The target is a Roadblock/LAMTOR2 domain-containing protein from Candidatus Marsarchaeota group 2.

Target sequence: MLSTEGVFPSATMYLMYRKVFKYAWIFNFKLSDLLKDIRGSLKSILDQHLKAVILIDRYGTQLASVSSIDLQRETLSKVSAVLYGSAERLGETLSRGSPRYIIIEYNNMVLCIVKTMSGKYVVVGVSDGYTQDIRSKLEGLSVKL

Starting antibody Fv: VH: QVQLVQSGAEVKKPGSSVKVSCKASGGTFRAHPVSWVRQAPGQGLEWMGWIVSIFDMTNYAQKFQGRVIITADESSNTAYMELNSLKSEDTAVYYCAKDGGYSPYDDDTPPIDASDIWGQGTMVTVSS VL: DIVLTQTPLSLPVSLGDQASISCRSSQSLLDSKGDNYLHWYLQKPGQSPKLLIYKASNRLSGVPDRFSGSGSGTDFTLKISRVEAEDLGVYFCSQTFNVDSITFGAGTKLELK

Predicted starting complex, target first:
């Protein structure tokens, strides 16, 4: 399995890459188009099990979110940011660094949280059950940001 | 509804610096570009740069590159513009302005990609 | 930089007249998705600019329907079907096609004869 480390730029690095390189297709890339593309990427990983994907910053502000189910997305975003921050503090206390991912299993629902490659954002996935595919999908998305 | 409130008028000497604040209320500007635009007396509008706080990203007009610094303080929901090495031709009203029309969860809201909310303006006078 | 040329620079009118303001861009403002990144603002004396029309033809919520925008690529027009007293002021076009160098037209002053 290919490592995603250092191969795939974040969205912030993509904007900076556009400024440094004078490629026609990168040169005309609008911020609003970038945000739409991010939402499209979230939408593309939804399936019959992965029902929602929310991209947030460390303060719980949503950059983009997609859902096929009814969710309190603003509240979920704020709480997930706090939860991830707490897990990082636990990892620091244990001298183990950042968590690789967080899984919370509820009755007929799984919450999965991963940090993006840039470290600036958090991806929150909601499924009807835990599978290795949910984590892999979120991690695949997380390396582009 | 987001409102932008700017700091008060300033009188500065040539060679000094000014830092104008722009506080948002009624919402956040983190996921939207916030631009700084100035207008000399009797003149048109001149874009200076923008910041997108959620990406930690700034962009400056070439004319102001090296003299302008645009920042944001997330805890106070405030953006700042600092202009260094002031000259008499920097006498102007300075506006902050926020882009609108993006919703993180609403596919049906088209982006505006233009500044729809403006601060009241801050007069900066540079004189001896 | 993309240069925006407005004509006329001054437009004297009587109340109730139709007014038409042109903005010409030195480069096309049309993207591959069919959006034109040309916007229209009104600035009244002592006030901040106010957005009227975004992306050539889209009226911002709360803007009266007597305002309309048209055009594509390099040539754009703002029309006011019947000028009212509150419409007087300076109209600017602006482009955000190039986010590295946002620019404005010089303005068109709409004023009474």
């Amino acid at each position: 399995m290919l490592s995603t480390e250092g191969v795939f730029p974040s969205a912030t690095m993509y904007l900076m890459y556009r400024k440094v390189f004078k490629y026609a297709w990168i040169f005309n890339f609008k911020l609003s188009d970038l945000l739409k593309d991010i939402r499209g990427s979230l939408k593309s990983i939804l399936d019959q099990h992965l029902k929602a994907v929310i991209l947030i910053d460390r303060y719980g502000t949503q950059l983009a979110s997609v859902s096929s189910i009814d969710l309190q997305r603003e509240t979920l975003s704020k709480v997930s940011a706090v939860l991830y921050g707490s897990a990082e503090r636990l990892g620091e206390t244990l001298s183990r660094g950042s968590p690789r991912y967080i899984i919370i299993e509820y009755n007929n629902m799984v919450l999965c949280i991963v940090k993006t490659m840039s470290g600036k954002y958090v991806v929150v996935g909601v499924s009807d059950g835990y599978t290795q595919d949910i984590r892999s999908k979120l991690e695949g998305l997380s390396v582009k940001l | 509804q987001v409102q932008l409130v700017q700091s008060g008028a300033e009188v500065k000497k040539p060679g000094s610096s000014v830092k104008v604040s722009c506080k948002a209320s009624g919402g956040t500007f983190r996921a939207h570009p916030v631009s700084w635009v100035r207008q000399a007396p009797g003149q048109g509008l001149e874009w200076m740069g923008w910041i997108v706080s959620i990406f930690d990203m700034t962009n400056y007009a070439q004319k102001f590159q090296g003299r302008v610094i645009i920042t944001a303080d997330e805890s106070s929901n405030t953006a700042y513009m600092e202009l260094n090495s002031l000259k008499s031709e920097d006498t102007a009203v300075y506006y902050c302005a926020k882009d609108g029309g993006y919703s993180p969860y609403d596919d049906d809201t088209p982006p505006i990609d233009a500044s729809d909310i403006w601060g009241q303006g801050t007069m900066v006078t540079v004189s001896s | 930089d993309i240069v925006l040329t407005q004509t006329p620079l001054s437009l004297p009118v009587s109340l109730g007249d139709q007014a038409s303001i042109s903005c010409r861009s030195s480069q096309s403002l049309l993207d591959s998705k069919g959006d034109n990144y040309l916007h229209w603002y009104l600035q009244k004396p002592g006030q901040s600019p106010k957005l009227l029309i975004y992306k050539a033809s889209n009226r911002l919520s709360g803007v009266p329907d007597r305002f309309s925008g048209s055009g594509s690529g390099t040539d754009f027009t703002l029309k006011i079907s019947r000028v009212e007293a509150e419409d007087l002021g300076v109209y600017f076009c602006s482009q955000t096609f190039n986010v590295d160098s946002i620019t404005f037209g010089a303005g068109t002053k709409l004023e009474l004869k």

All structures and outcomes here are computed, so each verdict reflects a predicted interface score and not a measured affinity.

The first step places tryptophan at heavy Asp107 in CDR-H3 (numbering runs sequentially along each chain). The aspartate forms salt bridges with Arg39 and Lys43 on a target helix. The change is predicted to weaken binding, and the starting design remains the reference. The variant cannot be placed reliably on the target, but the likely cost is that a bulky, neutral ring cannot pair with two positive charges.

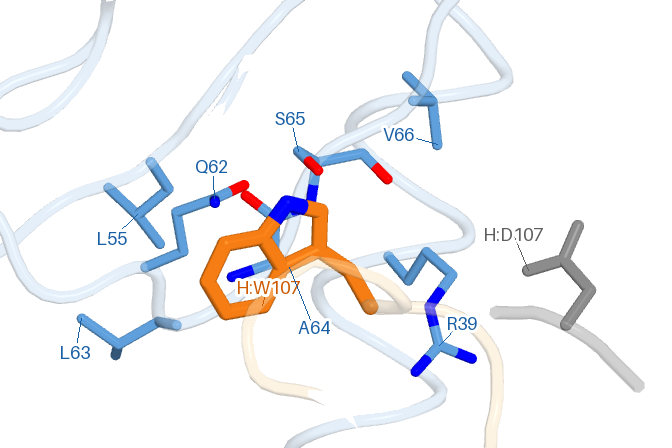
Tryptophan in place of heavy Asp107, overlaid on the reference pose near target Arg39 and Gln62 to Val66, with the old side chain gray, the new one orange and target residues blue. Here and below, any dashes link polar atoms that lie close in one sampled model; only those that persist from model to model count as bonds in the text.

The second step puts phenylalanine in place of heavy Tyr102 and glycine in place of heavy Ser103. The tyrosine packs against target Leu35 and Arg39 and hydrogen bonds to Arg39 and the Leu63 backbone, while the serine's backbone bonds to Arg39. The pair is inferior by the score and is dropped. No dependable pose emerges. Either the missing tyrosine hydroxyl or the flexibility that glycine adds to CDR-H3 could be responsible.

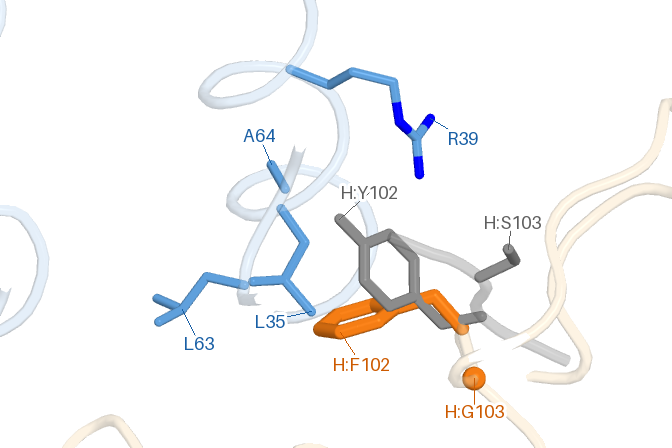
Phenylalanine at heavy 102 and glycine at heavy 103, overlaid on the reference pose beside target Leu35, Arg39, Leu63 and Ala64.

The third step introduces arginine in place of heavy Ala31 in CDR-H1 and phenylalanine in place of light Asp100 in CDR-L3. The alanine only grazes target Leu35, and the aspartate has no lasting contact. This variant is predicted to bind better and becomes the reference. The arginine hydrogen bonds to the backbone of target Gln62, and the phenylalanine packs against target Ile26 and Phe29. The pose shifts, bringing heavy Met57 onto target Phe29 and heavy Tyr102 onto target Leu31, while heavy Phe55 leaves target Tyr121 and light Val99 leaves target Lys30. Both larger side chains reach surface that their predecessors missed, so either may contribute.

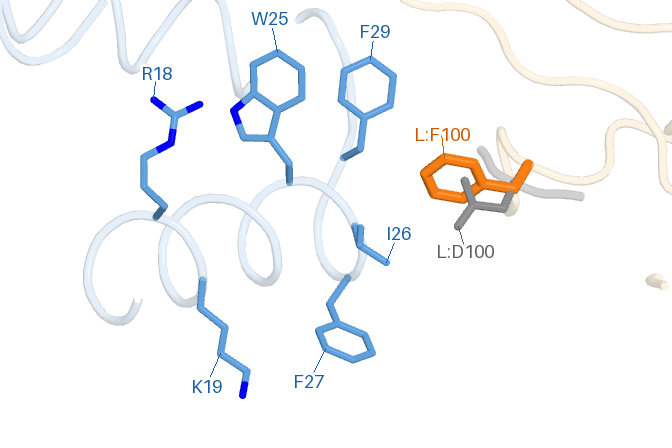
Phenylalanine in place of light Asp100, with target Trp25, Ile26, Phe27 and Phe29.

The fourth step brings leucine in place of heavy Met57 in CDR-H2, leucine in place of light Asn98 and threonine in place of light Val99. The methionine and valine both rest on target Phe29, and the asparagine makes no stable contact. The combination is computed to be favorable and is carried forward. Light Thr99 hydrogen bonds to target Asn28 through both side chain and backbone, and also to the Phe29 backbone, whereas the two leucines touch the target only lightly. Light Phe97 gains a backbone bond to target Asn28, although light Phe100 loses target Ile26 and heavy Pro104 loses target Ala64. A hydroxyl on a side chain of valine's size plausibly suits the polar groups of this target loop, but its effect is not isolated.

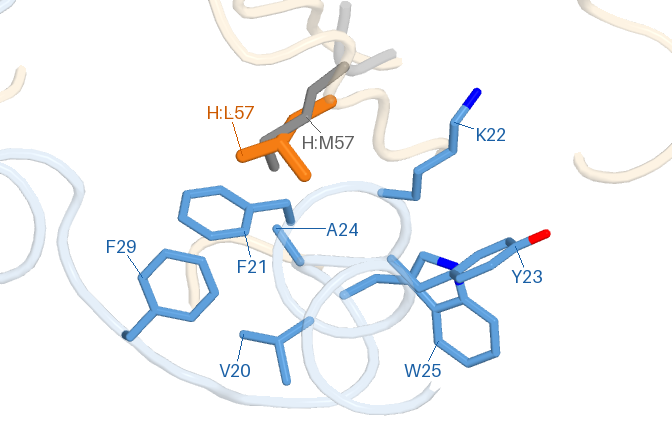
Leucine in place of heavy Met57, with target Val20 to Trp25 and Phe29.

The fifth step tries serine in place of heavy Arg30 and phenylalanine in place of heavy Pro104. The arginine forms a salt bridge with target Asp57. The proline packs on target Gln62 and pairs backbone to backbone with Ser65 on a target strand. The variant is predicted to bind far worse, and the reference stands. With no trustworthy pose, the cause can only be inferred: serine gives up the charge pair, and losing proline may loosen the loop where it meets the strand.

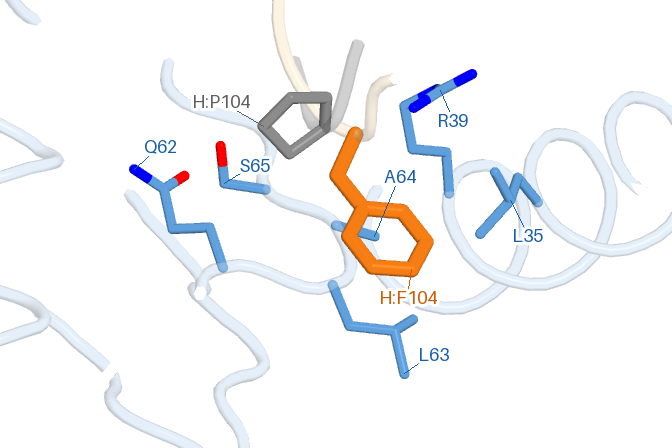
Phenylalanine in place of heavy Pro104, overlaid on the reference pose near target Leu35, Arg39 and Gln62 to Ser65.

The sixth step puts leucine in place of heavy Pro33, a CDR-H1 residue that packs on target Leu31. The result is superior by the score and becomes the reference. The leucine itself only brushes target Leu31, but heavy Phe55 regains target Tyr121, heavy Tyr102 bonds to the target Leu63 backbone, and the backbone of heavy Tyr105 bonds to target Arg39. The benefit therefore seems indirect, perhaps from letting the neighboring loops settle against the target.

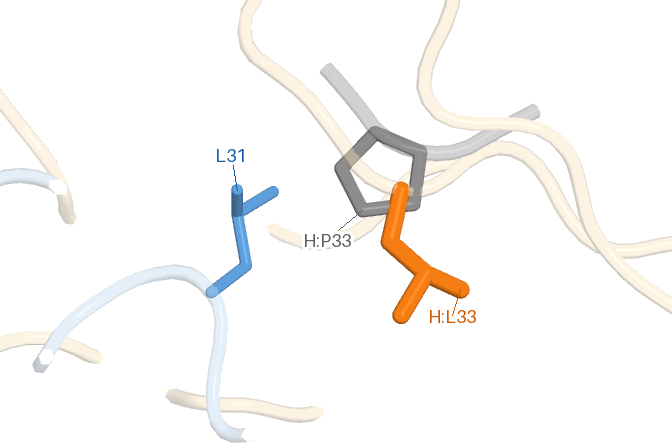
Leucine in place of heavy Pro33, beside target Leu31.

The seventh step uses asparagine in place of both heavy Thr28 and heavy Tyr102. The threonine skims target Thr61, while the tyrosine now packs on target Leu35 and Lys36 and bonds to the Leu63 backbone. Together they are predicted to weaken binding greatly, and neither is kept. The complex has no well-defined pose. The tyrosine had more contact to lose, which makes it the likelier cause, though this pair alone cannot establish that.

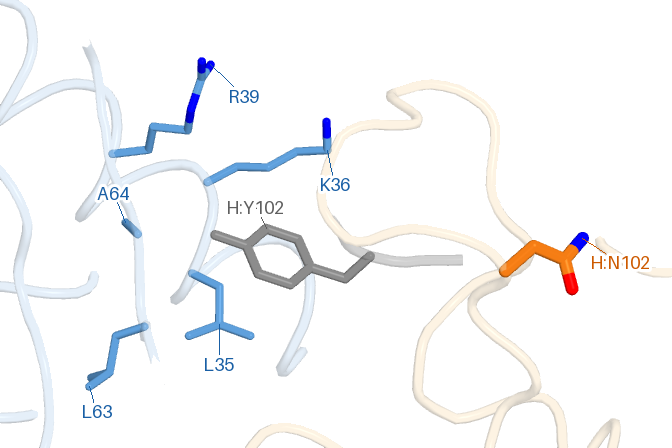
Asparagine in place of heavy Tyr102, overlaid on the reference pose among target Leu35, Lys36, Arg39 and Leu63.

The eighth step combines tyrosine in place of heavy Ile54, serine in place of heavy Phe55 and valine in place of heavy Pro104. The isoleucine packs on target Asp57, Thr61 and Leu63, and its backbone bonds to Tyr121. The phenylalanine sits among target Leu31, Leu34, Leu35, Ile38, Leu63 and Tyr121. The proline lies along target Gln62, Ala64 and Ser65, with backbone bonds to Ser65 and Arg39. This set is computed to be strongly unfavorable and is discarded. No reliable placement is found. A small, polar serine would leave the hydrophobic pocket unfilled, although crowding by tyrosine or loss of the proline could also matter.

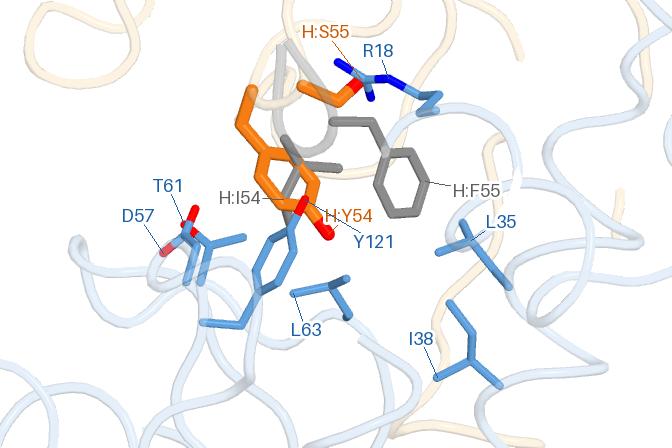
Tyrosine at heavy 54 and serine at heavy 55, overlaid on the reference pose near target Leu35, Ile38, Asp57, Leu63 and Tyr121.

The ninth step brings asparagine in place of heavy Pro111, isoleucine in place of light Phe97 and serine in place of light Leu98. The proline packs on target Ser32 and Lys36, the phenylalanine's backbone bonds to target Asn28 and Lys30, and the leucine grazes Asn28. Predicted binding is about the same, so the reference is retained. In a shifted pose, the isoleucine keeps the backbone bond to Lys30, while the asparagine and serine make no persistent contact. Other contacts with target Ser32, Asn28 and Tyr121 lapse, but heavy Asp106 gains a salt bridge with target Lys43 and heavy Asp56 packs on target Lys120. These gains may offset the losses.

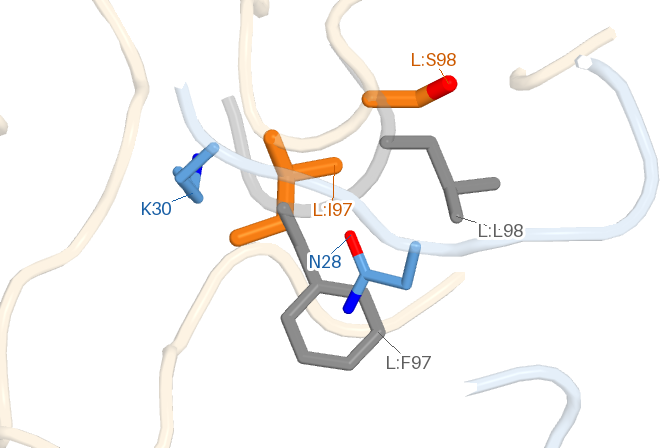
Isoleucine at light 97 and serine at light 98, with target Asn28 and Lys30.

The tenth step pairs asparagine in place of heavy Tyr102 with aspartate in place of heavy Ser103. The tyrosine contacts target Leu35, Lys36 and Leu63, and the serine has no consistent partner in this reference. By the score the variant is far inferior, and it is set aside. Its pose is unresolved. The outcome echoes the seventh step, pointing toward the change they share.

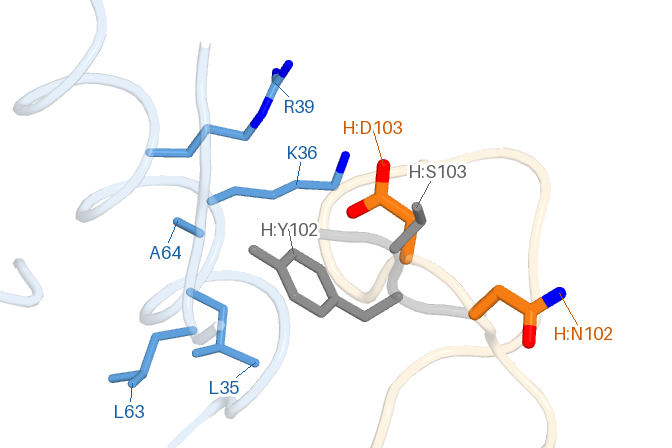
Asparagine at heavy 102 and aspartate at heavy 103, overlaid on the reference pose near target Leu35, Lys36, Arg39 and Leu63.

The eleventh step tests asparagine alone in place of heavy Tyr102, which lies between the target's helix at Leu35 and its strand at Leu63. It is predicted to bind far worse, leaving the reference unchanged. Again no credible pose forms, and this one change suffices to account for the seventh and tenth steps. Asparagine probably lacks the surface and reach to span helix and strand. Since phenylalanine also scored lower, albeit alongside glycine, a ring alone may not be enough.

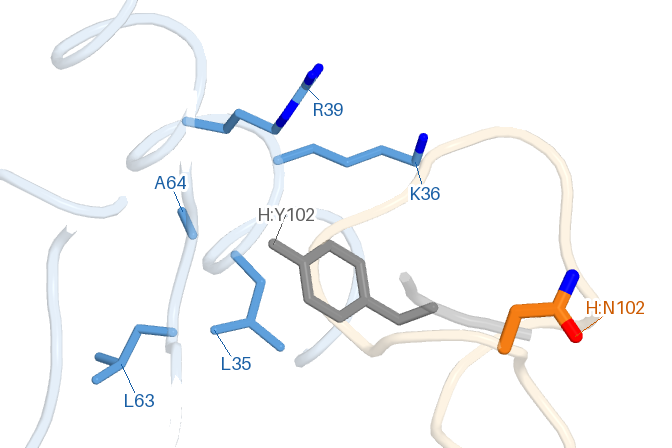
Asparagine alone in place of heavy Tyr102, overlaid on the reference pose with target Leu35, Lys36, Arg39, Leu63 and Ala64.

The twelfth step puts lysine in place of heavy Leu57, which packs on target Phe29. The change is computed to be roughly neutral and is not adopted. Lysine packs on the same ring, presumably through the hydrocarbon part of its side chain. Elsewhere, heavy Arg31 gains contact with target Leu63, heavy Tyr102 loses its bond to that residue's backbone, and light Tyr37 leaves target Lys30.

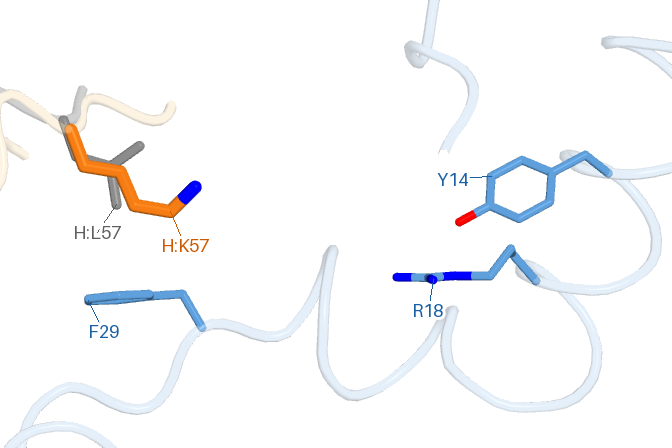
Lysine in place of heavy Leu57, with target Tyr14, Arg18 and Phe29.

The thirteenth step places glycine at light Thr96, a CDR-L3 residue in only marginal contact with target Lys30. The change is predicted to weaken binding sharply and is rejected. The variant has no settled pose, and so slight a contact does not explain the loss. Threonine may instead support the loop shape that presents light residues 97 to 100.

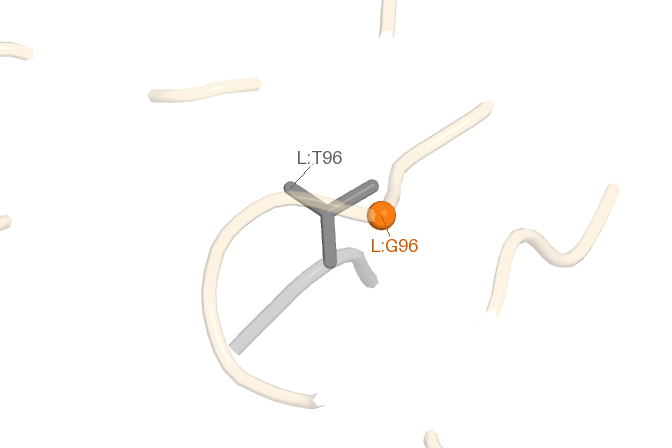
Glycine in place of light Thr96, with no target residue near enough to be drawn.

The fourteenth step introduces glutamate in place of heavy Asp56 and arginine in place of heavy Tyr105. The aspartate forms a salt bridge with target Lys120. The tyrosine packs on target Gln62 and Arg73, hydrogen bonds to Gln62, and bonds through its backbone to Arg39. The score is essentially unchanged, and the reference stays. Glutamate preserves the salt bridge and adds packing on Lys120. Arginine keeps the backbone bond and the packing on Arg73, but loses Gln62 and brings two positive charges together. A small gain may be cancelling a small loss, or both changes may simply be tolerated.

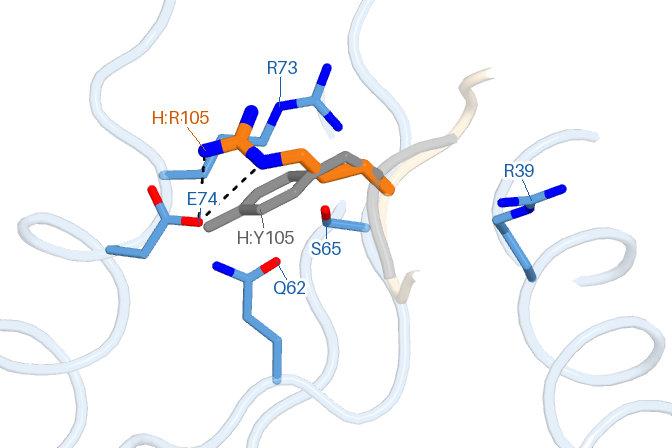
Arginine in place of heavy Tyr105, with target Arg39, Gln62, Ser65, Arg73 and Glu74.

The best design is the one reached in the sixth step, carrying heavy Arg31, Leu33 and Leu57 and light Leu98, Thr99 and Phe100. It is predicted to bind far better than the starting antibody, although its modelled interface is only moderately certain.

Final sequence: VH: QVQLVQSGAEVKKPGSSVKVSCKASGGTFRRHLVSWVRQAPGQGLEWMGWIVSIFDLTNYAQKFQGRVIITADESSNTAYMELNSLKSEDTAVYYCAKDGGYSPYDDDTPPIDASDIWGQGTMVTVSS VL: DIVLTQTPLSLPVSLGDQASISCRSSQSLLDSKGDNYLHWYLQKPGQSPKLLIYKASNRLSGVPDRFSGSGSGTDFTLKISRVEAEDLGVYFCSQTFLTFSITFGAGTKLELK

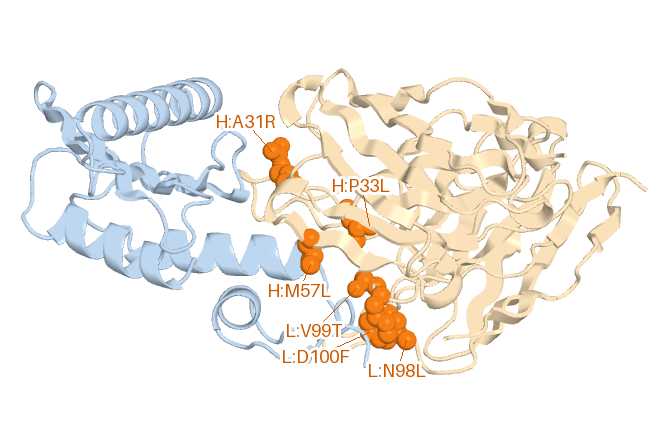
The whole final complex, with the target pale blue, the antibody pale orange and side chains that differ from the start as orange spheres.

The predictions favor a binder that covers the hydrophobic surface around target Leu31, Leu35 and Leu63, with phenylalanine at heavy 55, isoleucine at heavy 54 and tyrosine at heavy 102. Of these, only the tyrosine is tested alone. Around that core they favor complementary charges: aspartate at heavy 107 for target Arg39 and Lys43, an acid at heavy 56 for target Lys120, and arginine at heavy 30 for target Asp57. The target's loop from Asn28 to Lys30 appears to suit hydrogen bonding from the CDR-L3 backbone and light Thr99, with light Phe100 alongside, while heavy Arg31 reaches the target Gln62 backbone. Leucine is preferred to proline at heavy 33, and heavy 57 accepts leucine or lysine against target Phe29.

The predictions disfavor shrinking the core aromatics, exchanging the acid at heavy 107 for a bulky neutral ring, and placing glycine at light 96. Heavy Pro104 is also best kept beside the target strand, since both variants lacking it score far lower, though each carries other changes.